# Antibody Fv variants against a Flavobacteriaceae HPt domain-containing protein

The target was an HPt domain-containing protein from Flavobacteriaceae.

Target sequence: MKEQAKLDYIDTIAGDDEVFRKKFIGILQSELPLEKAQYENNIVTGAYRAASENVHKIRHKINALGLDQSYEMAVQHESALRENDPSGHIPFMEVLDYMEYYLKTIRV

Starting Fv, numbered sequentially along each chain: VH: QVQLVQSGAEVKKPGASVKVSCKASGYTFTLYKMHWVRQAPGQGLEWMGRINPKSGSTKYAPRLQDRVTMTRDTSTSTVYMELSSLRSEDTAVYYCARNSQYRNDYWGQGTTVTVSS VL: DVVMTQSPLSLPVTLGQPASISCKSSQSVVVLDGYILLNWFQQRPGQSPRRLIYWASKRDSGVPDRFSGSGSGTDFTLKISRVEAEDVGVYYCMQHWKGRLTFGQGTRLEIK

This is the structural model for those sequences.
């Protein structure tokens, strides 16, 4: 599945405010790797309630990149983690890896 | 060091126009939007609109869009707000403000405009 | 446009006591978790407004820690843990969704 990230949401919020736009993208670039690492650690240690909280935060970034299908999957994965079901882990990591790759292609 | 310095107080008759200036210093003028906010005596803050100094593009509050014009001069780092067809309810202090979520917020000192017969 | 509704509009407080001001938006102003387009301003008598809080909960530079902001979605609160004489003035919440600013009506804080 080749859902593509886009900046339409970010551009709508920022309008023509270039300083705000650069800062918003910079927040995504700086925070996502940290949140990904925190999520991975919680999965590895079996802390699924904490992992669901990580997914909850990350889904706002998924939404910011216009990844609607991935957003719905993240909602389902978050819910499953609250029930100690980590089965959505692999496809969720694929989304995070793609987001991190995409964000690295943006020069601010 | 950032400063927003506004033009002086104005007294106007109904039906006239007023143009208030706001000179910015201490930062790169074209990187930040400039807002105009007014406050009638004893009243709250009312957003009038904003201008992007780089492009000159504007957004105005719907209540004022027929009477307000905002412009800028990038060579002097100055924005202007002009309000036409003045009424007594336009009596207010008019502020320019540089609002940013990631930098400090700065306001001009205010310009009192009095509209009286 | 996003409508901001404050309560109370008048807030007499005994010196040294806490104060709490509520602000409600007509729609969500949440952009990211922890990034909310909601500011709080203080206007002392005869002065220009001064930003206290941005992103709903972050104190601006030089703002005393007795001021705190909280809330998400559509419901926001400004708290002053112990009111001092210098805190007299009017407090406004403001949103800036899509670069349009709207202010609450203001809450006048006075010492009893």
């Amino acid at each position: 599945m080749k859902e593509q990230a886009k900046l339409d949401y970010i551009d709508t919020i920022a309008g023509d405010d270039e300083v705000f736009r650069k800062k918003f993208i910079g927040i995504l670039q700086s925070e996502l790797p940290l949140e990904k690492a925190q999520y991975e650690n919680n999965i590895v240690t079996g802390a699924y309630r904490a992992a669901s909280e990580n997914v909850h935060k990350i889904r706002h970034k998924i939404n910011a990149l216009g990844l609607d299908q991935s957003y719905e999957m993240a909602v389902q994965h978050e819910s499953a983690l609250r029930e100690n079901d980590p089965s959505g882990h692999i496809p969720f990591m694929e989304v995070l890896d793609y987001m991190e790759y995409y964000l690295k292609t943006i020069r601010v | 060091q950032v400063q927003l310095v506004q033009s002086g107080a104005e007294v106007k008759k109904p039906g006239a126009s007023v143009k208030v200036s706001c000179k910015a210093s201490g930062y790169t003028f074209t990187l930040y939007k400039m807002h105009w906010v007014r406050q009638a005596p004893g009243q709250g803050l009312e957003w009038m609109g904003r201008i992007n100094p780089k492009s000159g593009s504007t957004k105005y509050a719907p209540r004022l869009q027929d009477r307000v014009t905002m412009t800028r001069d990038t060579s002097t780092s100055t924005v202007y707000m002009e309000l036409s067809s003045l009424r007594s309810e336009d009596t207010a202090v008019y502020y320019c403000a540089r609002n940013s979520q990631y930098r400090n917020d700065y306001w001009g000192q205010g310009t009192t405009v009095t509209v009286s017969s | 446009d996003v409508v901001m509704t404050q309560s109370p509009l008048s807030l007499p407080v005994t010196l040294g006591q806490p104060a709490s001001i509520s602000c409600k938006s007509s729609q969500s102003v949440v952009v990211l978790d922890g990034y909310i387009l909601l500011n709080w301003f203080q206007q002392r008598p005869g002065q220009s407004p001064r930003r206290l809080i941005y992103w709903a909960s972050k104190r601006d530079s030089g703002v005393p820690d007795r001021f705190s902001g909280s809330g998400s979605g559509t419901d926001f609160t400004l708290k002053i843990s112990r009111v001092e004489a210098e805190d007299v003035g009017v407090y406004y919440c403001m949103q800036h969704w899509k670069g349009r600013l709207t202010f609450g009506q203001g809450t006048r804080l006075e010492i009893k």

Every structure and effect described here came from a computational prediction of the interface, and none was measured.

## The VH loops and CDR-L1

The first trial made VH R103→D in CDR-H3. The arginine's contacts were unknown, since the starting Fv could not be placed reliably on the target. Predicted affinity rose, and this variant became the reference, the best design so far and the base for further mutations. The aspartate had no lasting contact with the target, so the charge reversal probably acted indirectly, through loop shape or overall electrostatics.

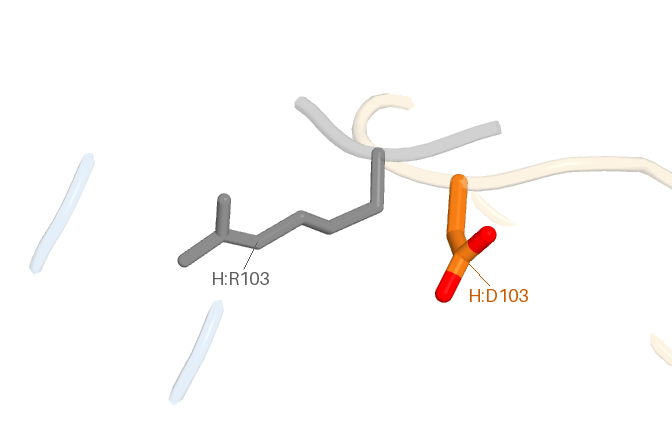
VH R103→D, with the old side chain gray and the new one orange; target residues, blue in the close-ups, are too distant to appear here. Each close-up shows one of several predicted models, with close polar atoms joined by dashes; the discussion ignores those that don't recur across predictions.

In CDR-H2, VH S57→T replaced a serine that only grazed target D16. The modelled interaction was essentially unchanged, and the reference kept serine. Threonine formed a hydrogen bond to D16, but such a bond may gain little when water can satisfy the same groups.

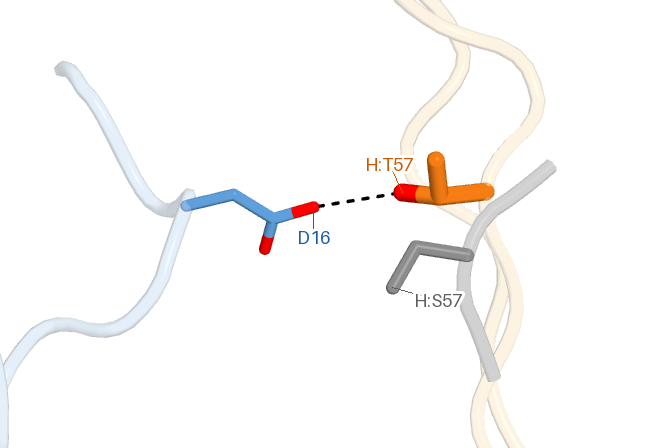
VH S57→T beside target D16.

VL L32→H changed a CDR-L1 leucine that nestled against target F24, L28, H60 and K61. Predicted affinity fell sharply, and the Fv no longer had a well-defined position. The polar imidazole was probably a poor match for the nonpolar surface around F24 and L28.

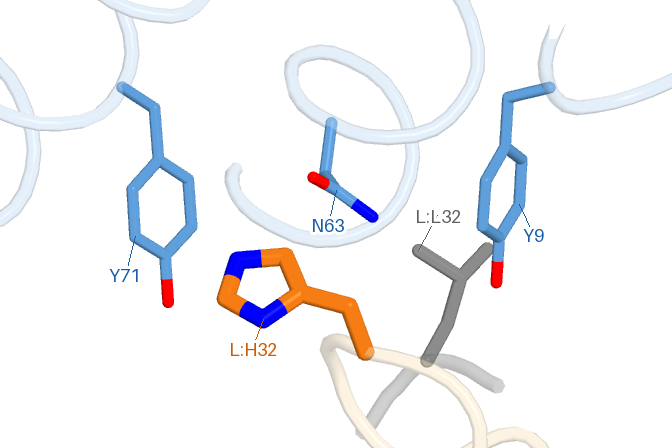
VL L32→H with target Y9, N63 and Y71, the old binder superposed on the new pose.

VH R50→K exchanged one positive side chain for another where arginine formed a salt bridge with target D16. The mutation was expected to hurt, and the binding geometry became uncertain. Lysine is shorter and lacks arginine's flat guanidinium group, so it may have placed its charge less suitably.

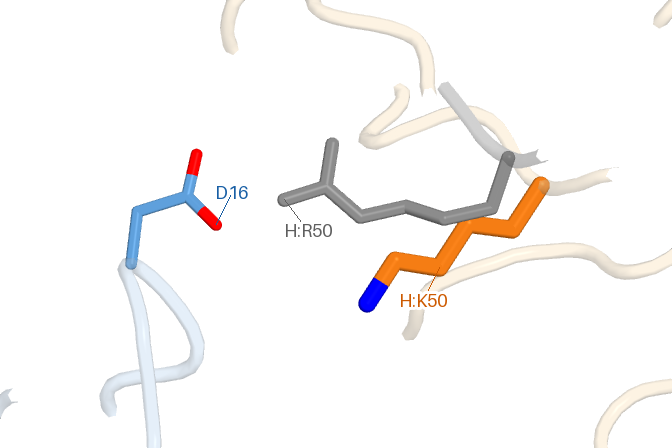
VH R50→K near target D16.

VL Y35→Q removed a ring that lay against target I27 and E31, along with a hydrogen bond to E31. The modelled interaction got much weaker, with no dependable placement of the Fv. Glutamine can also form hydrogen bonds, which made the loss of nonpolar surface the likelier cause.

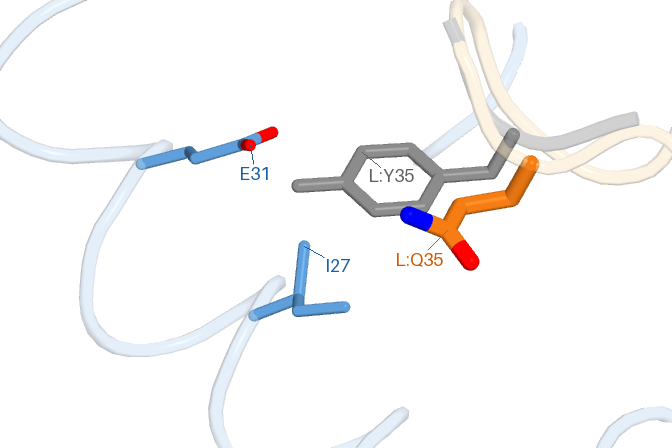
VL Y35→Q with target I27 and E31.

VL V31→Q/L32→W altered adjacent residues, the valine touching target I13 and F24 and the leucine touching F24, L28, H60 and K61. Predicted affinity fell steeply, and the resulting pose was too uncertain to interpret. Either added polarity at VL 31 or added bulk at VL 32 could have disturbed the fit.

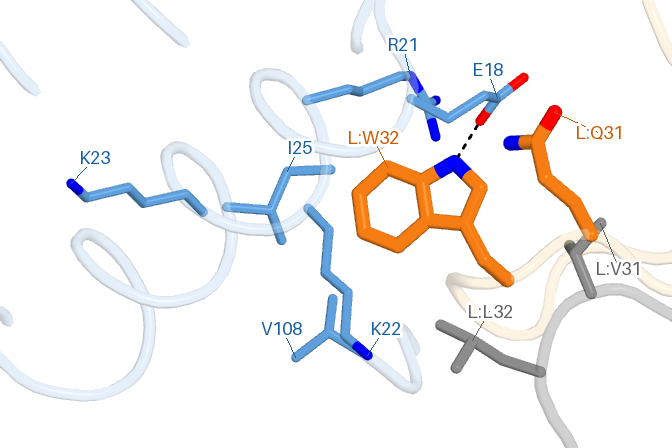
VL V31→Q/L32→W with target E18, R21, K22, K23, I25 and V108, the old binder superposed on the new pose.

## CDR-H3 and CDR-L3

VH Y102→R replaced a CDR-H3 tyrosine resting on target F20 and K23. This was expected to hurt considerably, and no reliable complex emerged. Arginine probably gave up aromatic packing with F20 while bringing a positive charge close to that of K23.

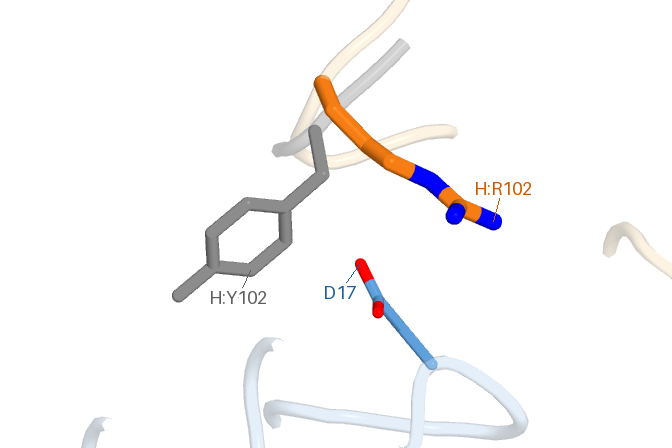
VH Y102→R with target D17, the old binder superposed on the new pose.

In CDR-L3, VL K98→A shortened a lysine that leaned on target T12. The modelled interaction got stronger, and the variant became the reference. The alanine's backbone formed a hydrogen bond with the backbone of target I13, although VH N52 lost its packing against target D16. A small side chain plausibly let the two main chains approach each other.

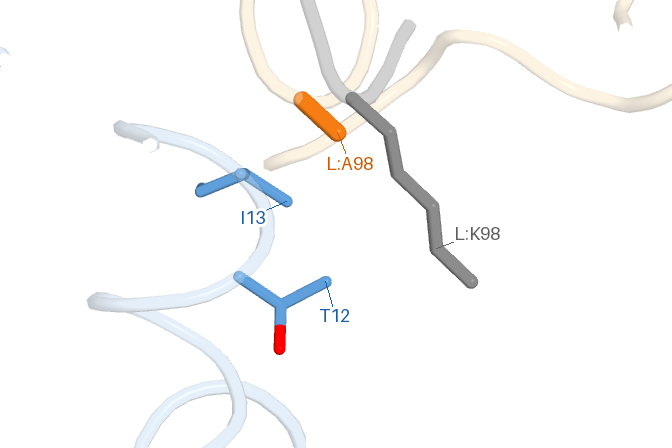
VL K98→A with target T12 and I13.

VH R50→A/Y102→W changed both the arginine paired with target D16 and the tyrosine on target F20 and K23. Predicted affinity rose, and both mutations entered the reference. Tryptophan kept the tyrosine's partners and also reached target I27. Alanine made no persistent contact, and VH K33 lost its own salt bridge to D16 as well. The larger ring may have supplied the gain, but neither mutation was tried alone. In this combination, at least, the salt bridges were dispensable.

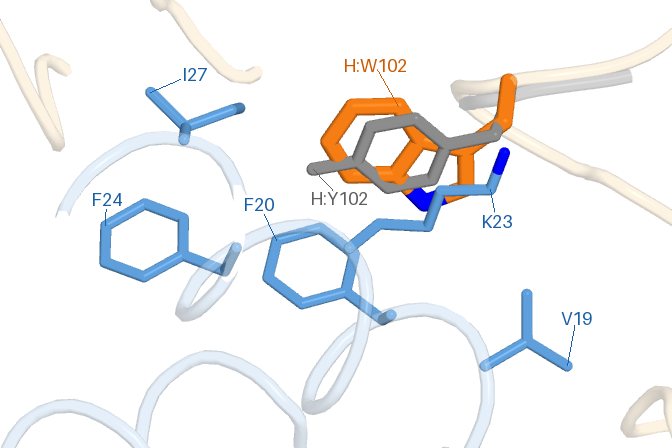
VH Y102→W with target V19, F20, K23, F24 and I27.

## The VL loops against the target helices

VL L32→I put an isomer in place of the leucine contacting target F24, L28, H60 and K61. The modelled interaction got far weaker. Isoleucine lost L28 while keeping the other partners. Contacts gained elsewhere, including the VH K33 salt bridge to target D16 and a hydrogen bond from the VL D33 backbone to target H60, did not compensate. Branching closer to the backbone apparently gave a shape that filled this site less well.

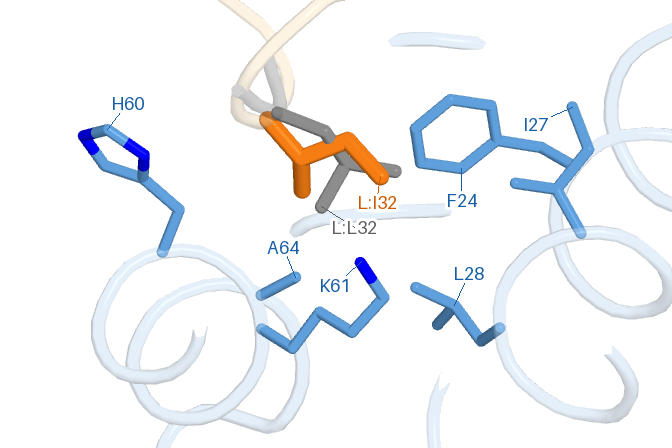
VL L32→I among target F24, I27, L28, H60, K61 and A64.

VL L32→Q substituted an amide for the same leucine, with the same starting contacts. Predicted affinity fell a long way. Glutamine still touched target F24 and H60 and formed a hydrogen bond to E31, but lost L28 and K61. Nearby, VL D33 and Y35 lost packing with target H60 and E31, respectively. The polar bond seemed a poor trade for leucine's close nonpolar fit.

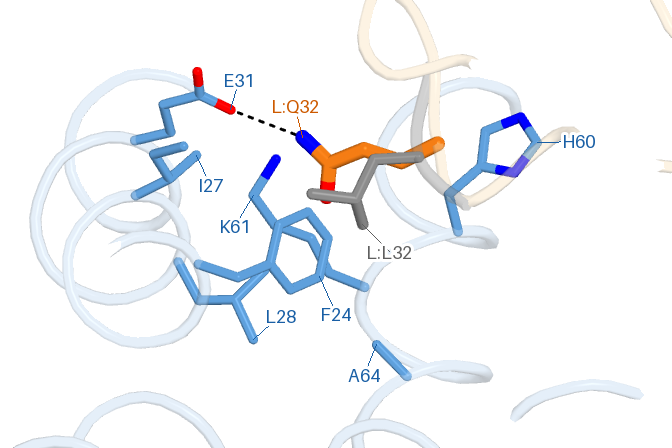
VL L32→Q among target F24, L28, E31, H60 and K61.

VH S57→Y/VL D33→E enlarged both the serine at the edge of target D16 and an aspartate lying against target K57 and H60. The pair was expected to hurt. Tyrosine packed against D16, and glutamate kept the aspartate's partners. Meanwhile, VH K33 traded its hydrogen bond with the target G15 backbone for a salt bridge to D16. These contacts did not clearly explain the decline or assign it to either mutation.

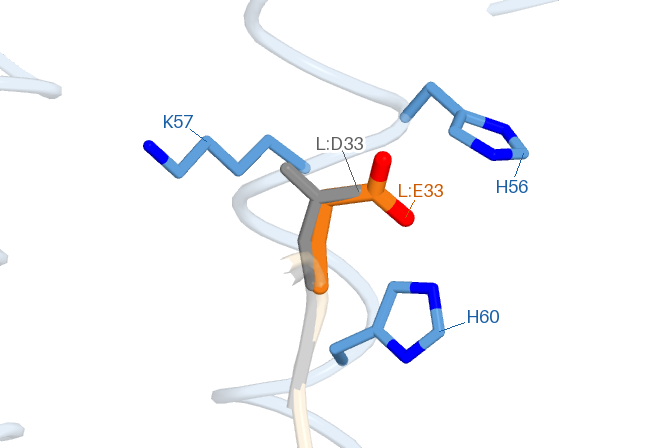
VL D33→E with target H56, K57 and H60.

VL A98→F added a ring where alanine shared a main-chain hydrogen bond with target I13. Predicted affinity fell markedly. Phenylalanine touched target T12, as lysine had, and the bond to I13 disappeared. VL W97 also lost target Y9, and VH K33 again switched from the target G15 backbone to D16. Bulk here probably held CDR-L3 away from the target.

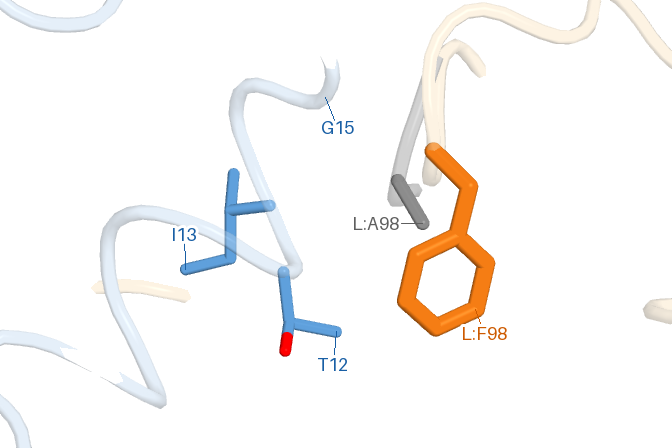
VL A98→F with target T12, I13 and G15.

VL D33→G removed the side chain that met target K57 and H60. The modelled interaction became much weaker. Glycine only brushed H60, and the neighbouring VL L32 lost target H60 and K61. VH W102 lost target I27 and, like VL Y35 and W55, picked up target F24. Aspartate may have helped to seat CDR-L1, with the more flexible glycine allowing the interface to slip.

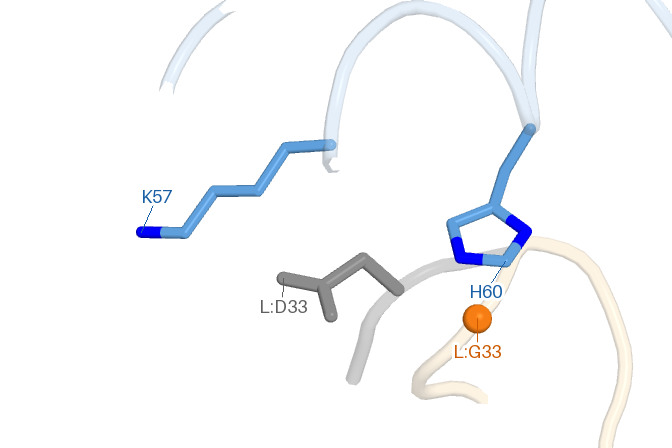
VL D33→G with target K57 and H60.

VL V31→F/A98→I enlarged the valine on target I13 and F24 and the alanine bonded to the I13 backbone. Together they were expected to hurt badly. Phenylalanine contacted target F20 and F24 but left I13, while isoleucine merely skimmed T12 and I13 without the backbone bond. VL W97 lost target Y9, and VH K33 shifted from target G15 to D16. The resemblance to VL A98→F suggested crowding at VL 98, though either mutation could have contributed.

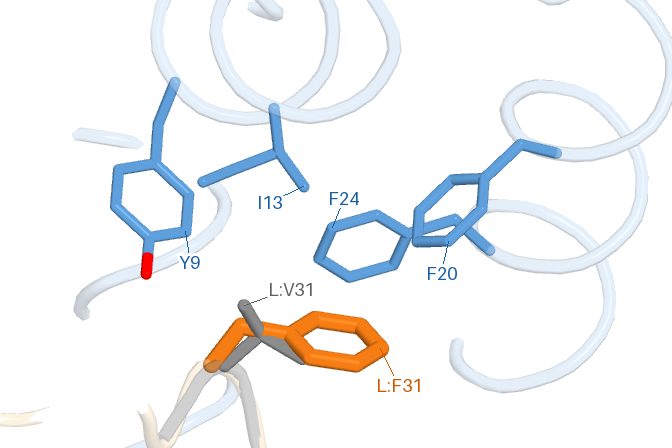
VL V31→F with target Y9, I13, F20 and F24.

## Around target F20, F24 and I27

VL V31→A trimmed the valine that touched target I13 and F24. Predicted affinity fell. Alanine retained both partners and added a hydrogen bond from its backbone to target Y9, while VL W55 settled against target F20. The contacts alone did not account for the loss, though a methyl group may have filled the space less completely.

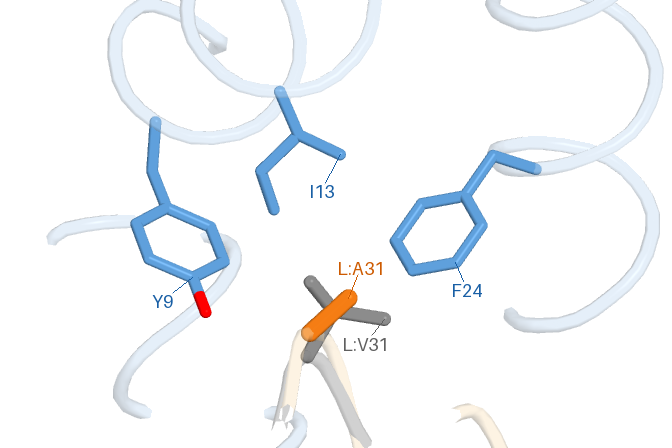
VL V31→A with target Y9, I13 and F24.

VL Y35→L/W55→V replaced the tyrosine on target I27 and E31 and a CDR-L2 tryptophan that scarcely reached target F20. Predicted affinity stayed about level, and the reference was retained. Leucine packed against F20 and F24, while valine had no stable partner. VH Q101 gained target F20, VL L32 gained target I27, and VL D33 exchanged packing on target H60 for a salt bridge to K57. The VL W97 contact with target Y9 and the VH N52 bond to the target D16 backbone were lost. Gains and losses may have balanced, suggesting that VL 35 could do without its E31 hydrogen bond if it stayed hydrophobic.

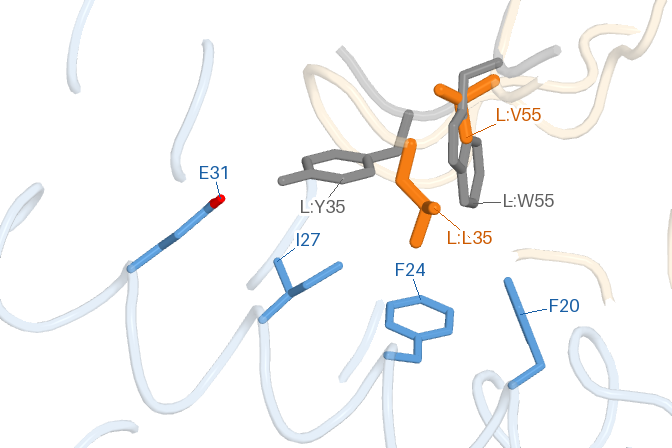
VL Y35→L/W55→V with target F20, F24, I27 and E31.

VH W102→R replaced the indole spanning target F20, K23 and I27. The modelled interaction got far weaker, and the Fv could no longer be positioned with confidence. As when arginine replaced tyrosine here, the likely cause was a lost aromatic face combined with a positive charge near K23.

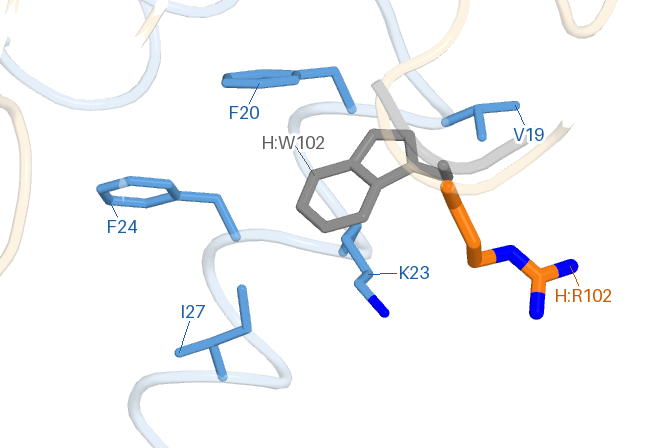
VH W102→R with target V19, F20, K23, F24 and I27.

## The interface as a whole

The best design overall was VH R50→A/Y102→W/R103→D with VL K98→A. Its predicted affinity was far above that of the starting Fv, and its interface was modelled with moderate confidence.

Final Fv sequence: VH: QVQLVQSGAEVKKPGASVKVSCKASGYTFTLYKMHWVRQAPGQGLEWMGAINPKSGSTKYAPRLQDRVTMTRDTSTSTVYMELSSLRSEDTAVYYCARNSQWDNDYWGQGTTVTVSS VL: DVVMTQSPLSLPVTLGQPASISCKSSQSVVVLDGYILLNWFQQRPGQSPRRLIYWASKRDSGVPDRFSGSGSGTDFTLKISRVEAEDVGVYYCMQHWAGRLTFGQGTRLEIK

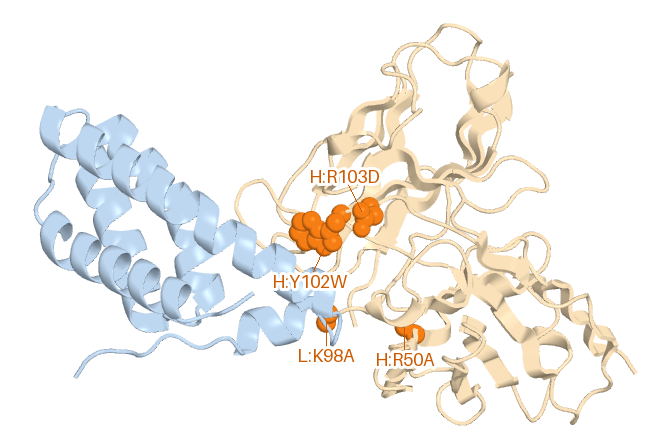
The whole final complex, with the target pale blue, the Fv pale orange and the side chains that differ from the start as orange spheres.

The predictions favored closely fitted nonpolar side chains against the target's helices, largely supplied by CDR-L1. Leucine at VL 32, touching target F24, L28, H60 and K61, outperformed every replacement tried, even isoleucine. Valine suited VL 31 beside target I13 and F24, and aspartate suited VL 33 beside target K57 and H60. VL 35 appeared to need hydrophobic bulk, from tyrosine or, alongside VL W55→V, leucine.

Beyond that loop, the predictions favored an aromatic residue at VH 102 over target F20 and K23, a small one at VL 98 that allowed backbone pairing with target I13, and aspartate over arginine at VH 103. VL L37 on target F20, VL W97 on target Y9 and I13, and VH K33 and N52 on the target's G15–D17 loop completed the interface, but were never varied.

The changes to avoid, by these predictions, were polar residues at VL 32, glutamine at VL 35, alanine at VL 31, glycine at VL 33, bulk at VL 98, lysine at VH 50 and arginine at VH 102. An added hydrogen bond or salt bridge generally did not make up for a poorer nonpolar fit.